# Designing a minibinder against an Imm48 family immunity protein

The target is an Imm48 family immunity protein from Acinetobacter.

Target sequence: MSDLLIYRENNILIVNEILELLNIDLSDTSELERQVLACFAFGVLYATGKEKGFEPAQIHALSIVNLQDSFNYSVEQAADFSGFLVDVASDEKLHKFMNAIIHCGINGYYQLNNRNYIALTENIRNILSEIKKG

Starting binder: MFKFFGGFSPKIRKALTKIFKVLRKQKGSVDPEEILELLEKFGFSKKEISEVKDEFFSVDNPQYVKNFIETLNEIL

This is the structural model for those sequences.
Amino acid sequence: MSDLLIYRENNILIVNEILELLNIDLSDTSELERQVLACFAFGVLYATGKEKGFEPAQIHALSIVNLQDSFNYSVEQAADFSGFLVDVASDEKLHKFMNAIIHCGINGYYQLNNRNYIALTENIRNILSEIKKG
Amino acid sequence: MFKFFGGFSPKIRKALTKIFKVLRKQKGSVDPEEILELLEKFGFSKKEISEVKDEFFSVDNPQYVKNFIETLNEIL
Repeated sequence: MSDLLIYRENNILIVNEILELLNIDLSDTSELERQVLACFAFGVLYATGKEKGFEPAQIHALSIVNLQDSFNYSVEQAADFSGFLVDVASDEKLHKFMNAIIHCGINGYYQLNNRNYIALTENIRNILSEIKKG
Repeated sequence: MFKFFGGFSPKIRKALTKIFKVLRKQKGSVDPEEILELLEKFGFSKKEISEVKDEFFSVDNPQYVKNFIETLNEIL
């Protein structure tokens, strides 16, 4: 199995692990909550891909596929949202809140890698709590 | 969902969306140089194909688009 196929499978496993740690069933989430979770996962998976030495275009392609694999996005939604997140990751001015979530996801990769599950879940829960307040 | 995201380069995102849609349907690997012919085969308009052509042959992004297609060839 190629390194990219292993990466695709690992991304699914990573997203599932995060959801289990949070005790979240995606069917019970609002659309905004799913966007936040998908945005956070994008950051985690970006860090994972970067650590494995993948190029930005490779990480971008895999992020689209993971939005379909893990979050059940349509082709159009996955491609458009992933493209937006790629742009936002590099340009805080496009969307300050989503840029912050992506960076929390990047930190979340290192938290997962160090088995710091308390810090990981606190970060995600704080973000989700903020969106419930309106 | 999209209410919270400003448009970035809509041309780039539209091109990549079209490429992804074709590769999701195409069986076997796609030569990146032949993507325009595949778009036509799958019924994209001349305007849509021109948008992909502009992006593919743009000095700014040609390697990014090629790498994107080659990655999808491997994982899809």

None of these binders has been made or tested, so every structure and outcome is a prediction.

Design 1. The starting binder, our first parent, receives F4->S, F5->M and Y64->L. Its loop residues F4 and F5 have no lasting contact with the target, while Y64, in helix 4, rests against target P56, A57 and H60 and hydrogen bonds to the histidine. The design ranks far worse, and the parent stays. No reliable bound arrangement emerges. Losing the tyrosine's ring and hydroxyl is a plausible cause, though the loop substitutions may contribute.

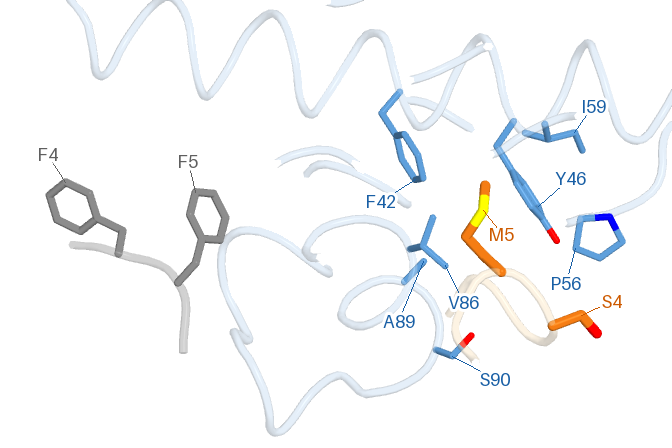
F5->M and F4->S laid onto the parent's pose near target F42, Y46 and A89, with old side chains gray, new ones orange and target residues blue. These views use one predicted model apiece and draw its polar contacts as dashes; the discussion ignores those that don't recur across predictions.

Design 2. The substitutions are F4->I, S9->A, F56->L and I75->V. Of the old residues, only I75 in helix 4 holds steady contacts, lying against target L4, L5, L62 and V65 with a backbone hydrogen bond to R8. This design outperforms the parent in silico and replaces it. The valine keeps all those partners except V65. In the binder's loop, I4 now meets target Y46 and A89 and bonds through its backbone to S90, while A9 grazes target H60, V86 and D87. The loop's new hydrophobic foothold may explain the gain, but no substitution is tested alone.

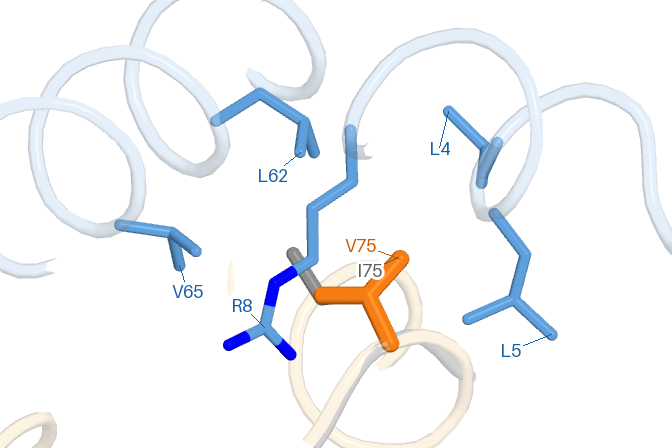
I75->V among target L4, L5, R8, L62 and V65.

Design 3. Next come R24->N, N67->Q and F68->I. In helix 1, R24 hydrogen bonds to target Q68 and leans on target V75, close to the like charge of R8. In helix 4, N67 brushes target E55 and A57, and F68 covers target H60, A61 and I64. The result ranks worse. The glutamine adds packing on target E55, A57 and Q58, but the asparagine lacks the bond to Q68, and the isoleucine reaches only A57 and H60. Binder F5 and P10 also slip off target H60 and D87, respectively. Together, the losses seem to outweigh the added packing.

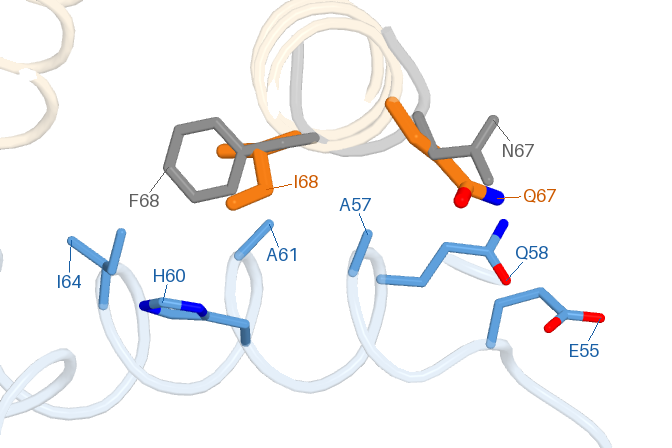
F68->I and N67->Q beside target E55, A57, Q58, H60, A61 and I64.

Design 4. This one combines A9->T, P10->K, R24->D and the reversal V75->I. In the parent, A9 skims the target, P10 rests on target D87, R24 bonds to target Q68, and V75 sits among the target's leucines. It underperforms in silico. The isoleucine regains target V65, but neither new loop residue holds a contact, the aspartate misses Q68, and binder F5 leaves target H60. A looser loop and the missing hydrogen bond are the likely costs.

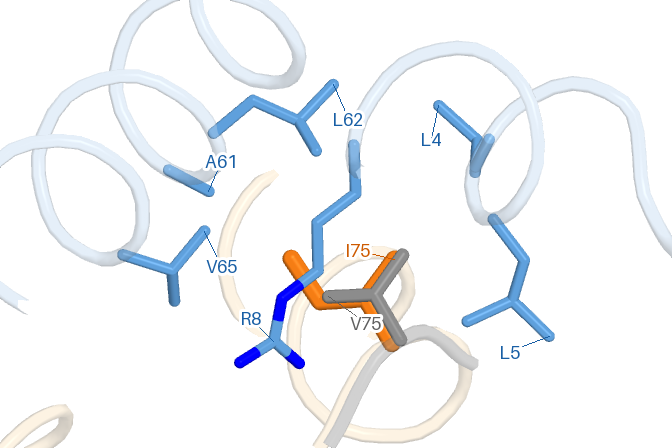
V75->I with target L4, L5, R8, L62 and V65.

Design 5. Here P10->K and N67->Q join L72->F. The proline lies on target D87, the asparagine lightly meets target E55 and A57, and the leucine, in helix 4, contacts target A61. The combination ranks worse. The lysine stays on D87 and adds a backbone hydrogen bond, the glutamine settles on E55, and the phenylalanine extends to target V65. However, binder E74 loses its packing and hydrogen bond with target S2. The larger ring may change how the end of helix 4 sits.

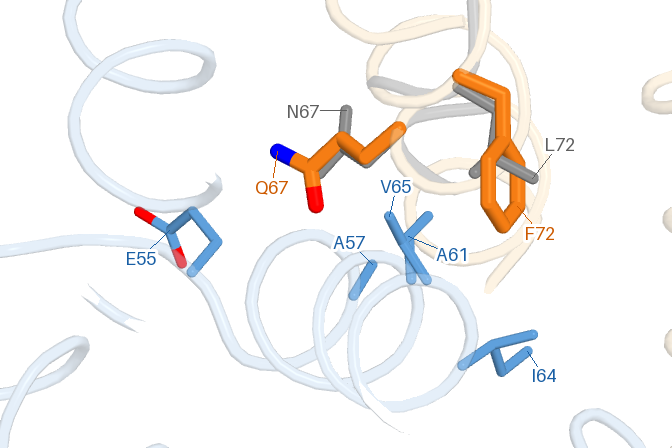
L72->F and N67->Q near target E55, A57, A61, I64 and V65.

Design 6. P10->K and L72->F now come with R13->K. The proline and leucine touch target D87 and A61, while R13, in helix 1, lies over target G83 and forms a salt bridge with D87. The design underperforms by a wide margin in silico. Binder K13 keeps the bridge but leaves G83, K10 adds a bridge to target D91, and F72 again reaches target V65. Meanwhile, hydrogen bonds from binder I4 to target S90 and binder T17 to target D80 disappear, as does binder F5's contact with H60. An extra charge pair apparently cannot offset such scattered losses.

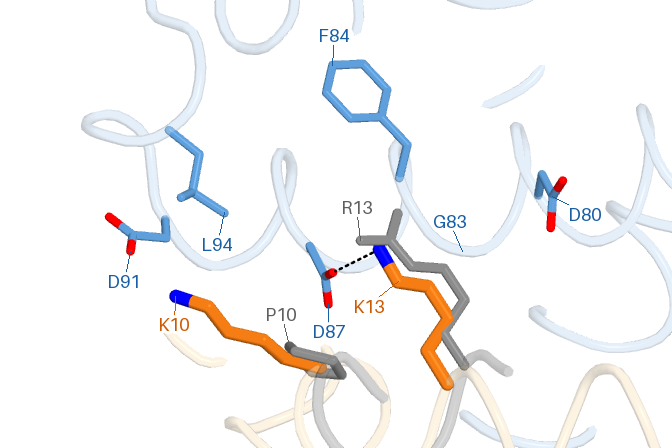
R13->K and P10->K facing target D80, G83, D87 and D91.

Design 7. Helix 4 takes Y64->E, L72->M and E74->N. The tyrosine contacts target P56, A57 and H60, the leucine A61, and the glutamate S2 and L4. This ranks far worse, and the binder cannot be placed on the target with confidence. Glutamate is probably a poor substitute for a ring lying against proline and alanine, although the other changes could also matter.

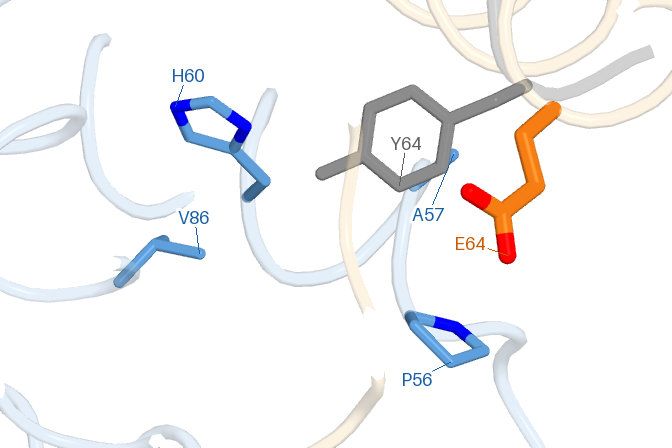
Y64->E next to target P56, A57, H60 and V86.

Design 8. The set is R13->K, K21->E and F68->I. In the parent, R13 pairs with target D87, K21 in helix 1 pairs with target E76 and touches target V75, and F68 spans target H60, A61 and I64. The design ranks better and becomes the parent. Binder K13 now lies against target E76 and D80, taking over the E76 salt bridge as binder E21 disengages. The isoleucine meets target A57 and H60. In the loop, I4 switches its backbone bond from target S90 to Y46, G7 bonds to S90, and F5 gains target A89, though P10 and T17 lose some packing. Both R13->K and F68->I appeared in lower-ranked designs, so context seems decisive: removing binder K21 may free E76 for the new lysine.

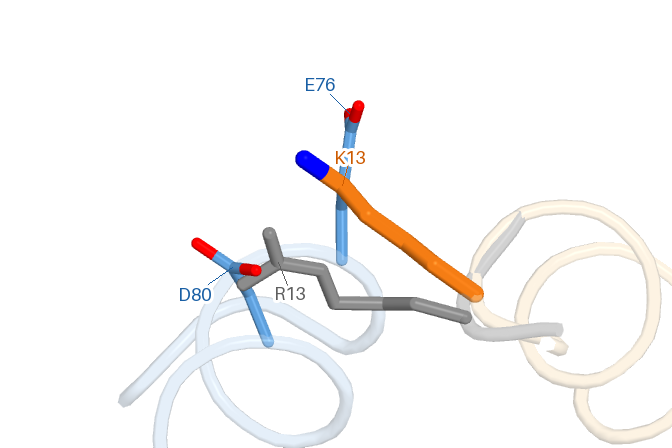
R13->K by target E76 and D80, with the old binder laid onto the new pose.

Design 9. The changes are I4->V, L16->I and Y64->R. Binder I4 touches target Y46 and A89, L16 in helix 1 touches target I64 and A79, and Y64 bonds to target H60 beside P56 and A57. In silico, the design underperforms badly. It has no dependable pose, as with the earlier replacements of Y64. That pattern suggests a flexible, charged arginine cannot stand in for tyrosine either.

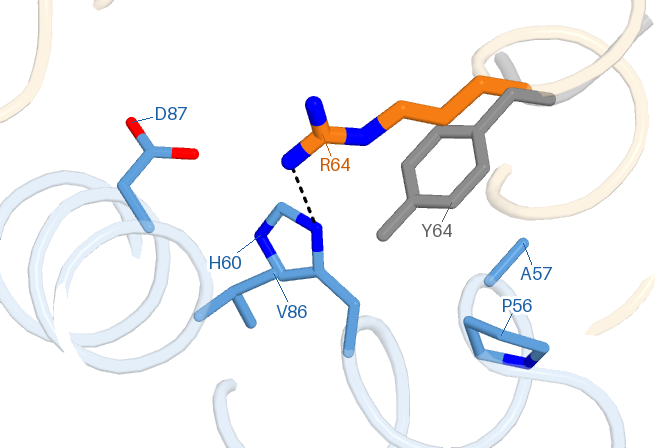
Y64->R near target P56, A57, H60, V86 and D87.

Design 10. This design carries F2->Y, F5->M, A9->V and V75->Y. Binder F2 only skims the surface, but F5 nestles among target F42, Y46, P56, I59, H60, V86 and A89. Binder A9 lies on target G83 and V86 with a backbone bond to D87, and binder V75 meets the leucines. It ranks far worse. Methionine gains a backbone bond to target S90 but packs against only Y46, P56 and V86, and the new valine keeps only V86. Binder Y75 leaves target L4 and L5 to lie on R8, L62 and V65, while binder Y2 stays marginal. The pocket probably prefers phenylalanine's ring, and positions 9 and 75 seem short of room.

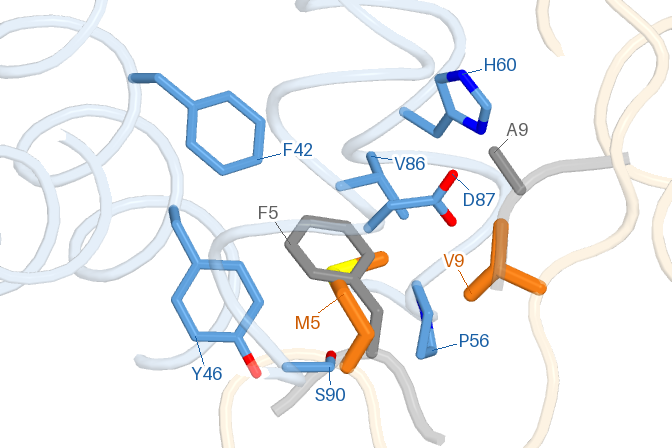
F5->M and A9->V among target F42, Y46, P56, H60, V86, D87 and S90.

Design 11. The substitutions are I4->L, Y64->F and L72->M. The isoleucine contacts target Y46 and A89, the tyrosine P56, A57 and H60, and the leucine A61. The design underperforms heavily in silico. The new leucine preserves the isoleucine's contacts, but phenylalanine loses H60 altogether, and methionine only grazes target A61 and I64. Binder F5 also loses H60 and A89. Since phenylalanine is tyrosine without the hydroxyl, the hydrogen bond to H60 looks important, though its effect is not isolated.

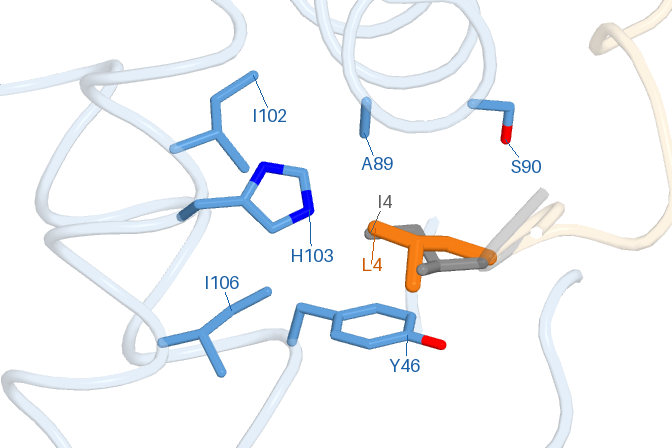
I4->L with target Y46, A89, S90, I102, H103 and I106.

Design 12. Now A9->F accompanies L72->I and L76->Q. The alanine sits against target G83, V86 and D87, binder L72 meets target A61, and binder L76 brushes target R8 and V65. The result ranks far worse. The binder shifts: its new isoleucine adds target I64 and V65 and the glutamine stays peripheral, but the phenylalanine finds no stable partner and binder I4 lets go of target Y46 and A89. A ring at position 9 may pry the loop away.

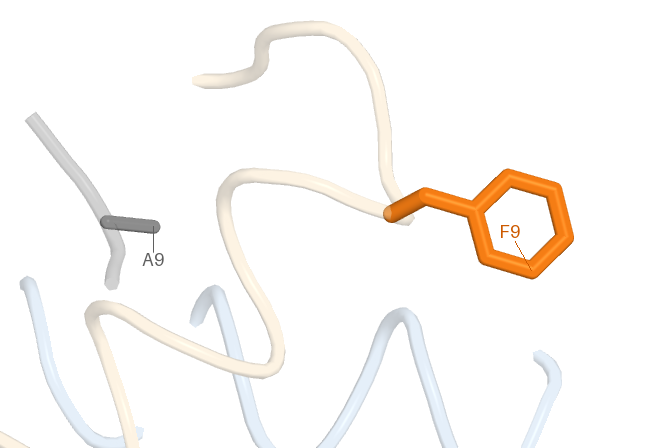
A9->F, with the old binder laid onto the new pose and no target residue near enough to draw.

Design 13. This one tries K3->M, A9->L and F20->L. Binder K3 grazes target S90, A9 lies over target G83 and V86, and F20 in helix 1 spreads across target I64, V65, Q68 and V75. It strongly underperforms in silico. The pose moves and binder I4 again loses its contacts. Binder M3 holds nothing, L9 only brushes target D87, and L20 retains just target I64 and V75. Crowding at position 9 and reduced coverage at position 20 are both plausible causes.

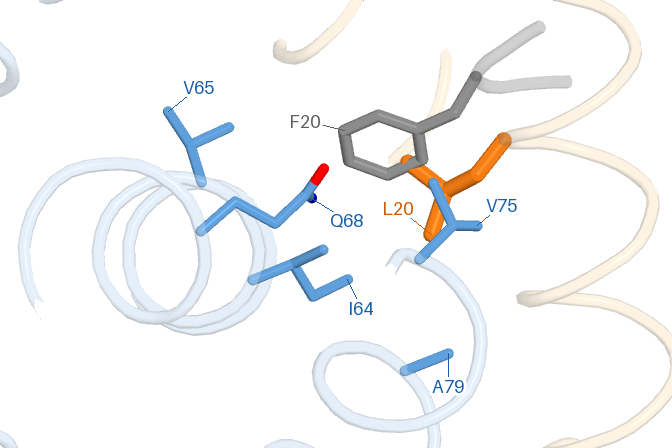
F20->L against target I64, V65, Q68, V75 and A79.

Design 14. The parent receives K3->N, F8->N and T17->I. Its K3 lightly touches target S90, F8 in the loop lies across target D87, S90 and D91, and T17 skims target V75 and E76. This design outperforms in silico, and all three substitutions carry forward. The isoleucine packs against V75 and E76, while the asparagines make only glancing contacts. Binder G7 loses its bond to S90, and binder K11 its salt bridge with D87. The gain may come from fuller packing along helix 1, from taking a greasy ring off a polar patch, or both.

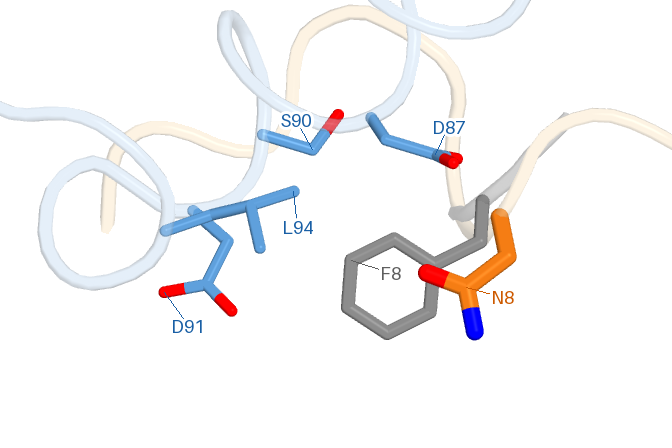
F8->N beside target D87, S90, D91 and L94.

Design 15. Here the changes are G7->E, K11->L and R24->K. Binder G7 grazes target V86, K11 has no regular partner, and R24 hydrogen bonds to target Q68. The design ranks worse. Contacts at positions 7 and 11 are unchanged, but the new lysine does not engage the target, and binder K13 loses its packing on target E76. Like asparagine and aspartate, lysine misses Q68, which suggests that arginine's reach and hydrogen-bonding geometry matter more than charge alone.

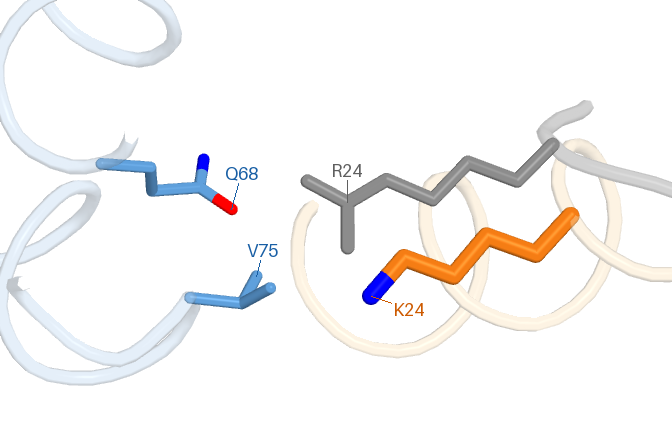
R24->K near target Q68 and V75.

Design 16. The substitutions are F5->W, E74->R and V75->E. Binder F5 fills the pocket around target F42 and Y46, E74 bonds to target S2, and V75 rests on target L4, L5 and L62. It ranks far worse, with no trustworthy pose to inspect. Tryptophan may be too large for the pocket, and a charge among leucines is probably costly, but the effects cannot be separated.

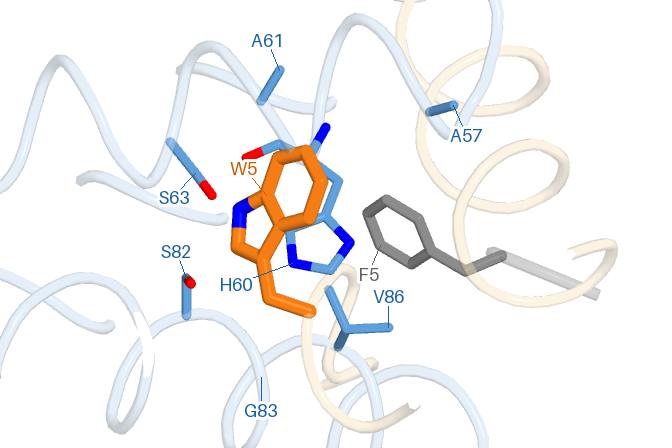
F5->W laid onto the parent's pose, near target A57, H60, A61, G83 and V86.

The best overall is design 14, which accumulates the substitutions of designs 2, 8 and 14. It ranks far better than the starting binder, and its interface is predicted with confidence.

Final binder: MFNIFGGNAPKIKKALIKIFEVLRKQKGSVDPEEILELLEKFGFSKKEISEVKDELFSVDNPQYVKNIIETLNEVL

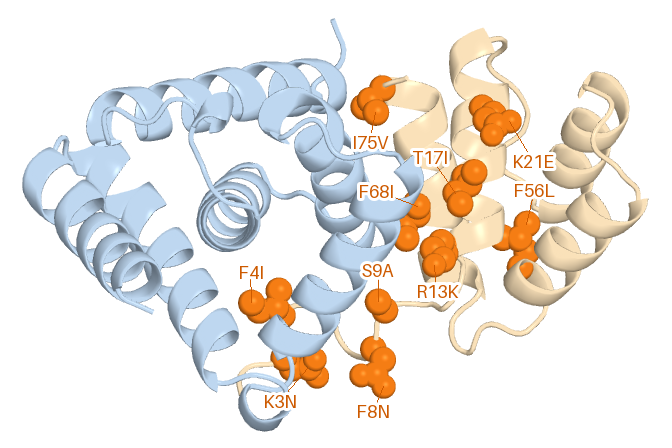
The whole final complex, with the target pale blue, the binder pale orange and side chains that differ from the start as orange spheres.

In the binder's loop, the predictions favor a hydrophobic I4 against target Y46 and A89, phenylalanine at position 5 in the adjoining pocket, and a small alanine at position 9 over target G83 and V86. In helix 1, they favor hydrophobic L16, I17 and F20 on the patch around target I64, V75 and A79, flanked by K13 pairing with target E76 and D80 and by R24 reaching target Q68.

In helix 4, they favor tyrosine at position 64, with its hydrogen bond to target H60, and moderately sized I68, T71 and L72 along the target surface from A57 to A61. Binder E74 bonds to target S2, and a compact, nonpolar V75 fits against target L4, L5 and L62. Because substitutions always come in groups, these preferences are inferences. The predictions argue most consistently against replacing binder Y64, R24, F5 or L72, enlarging A9, and putting bulk or charge at position 75.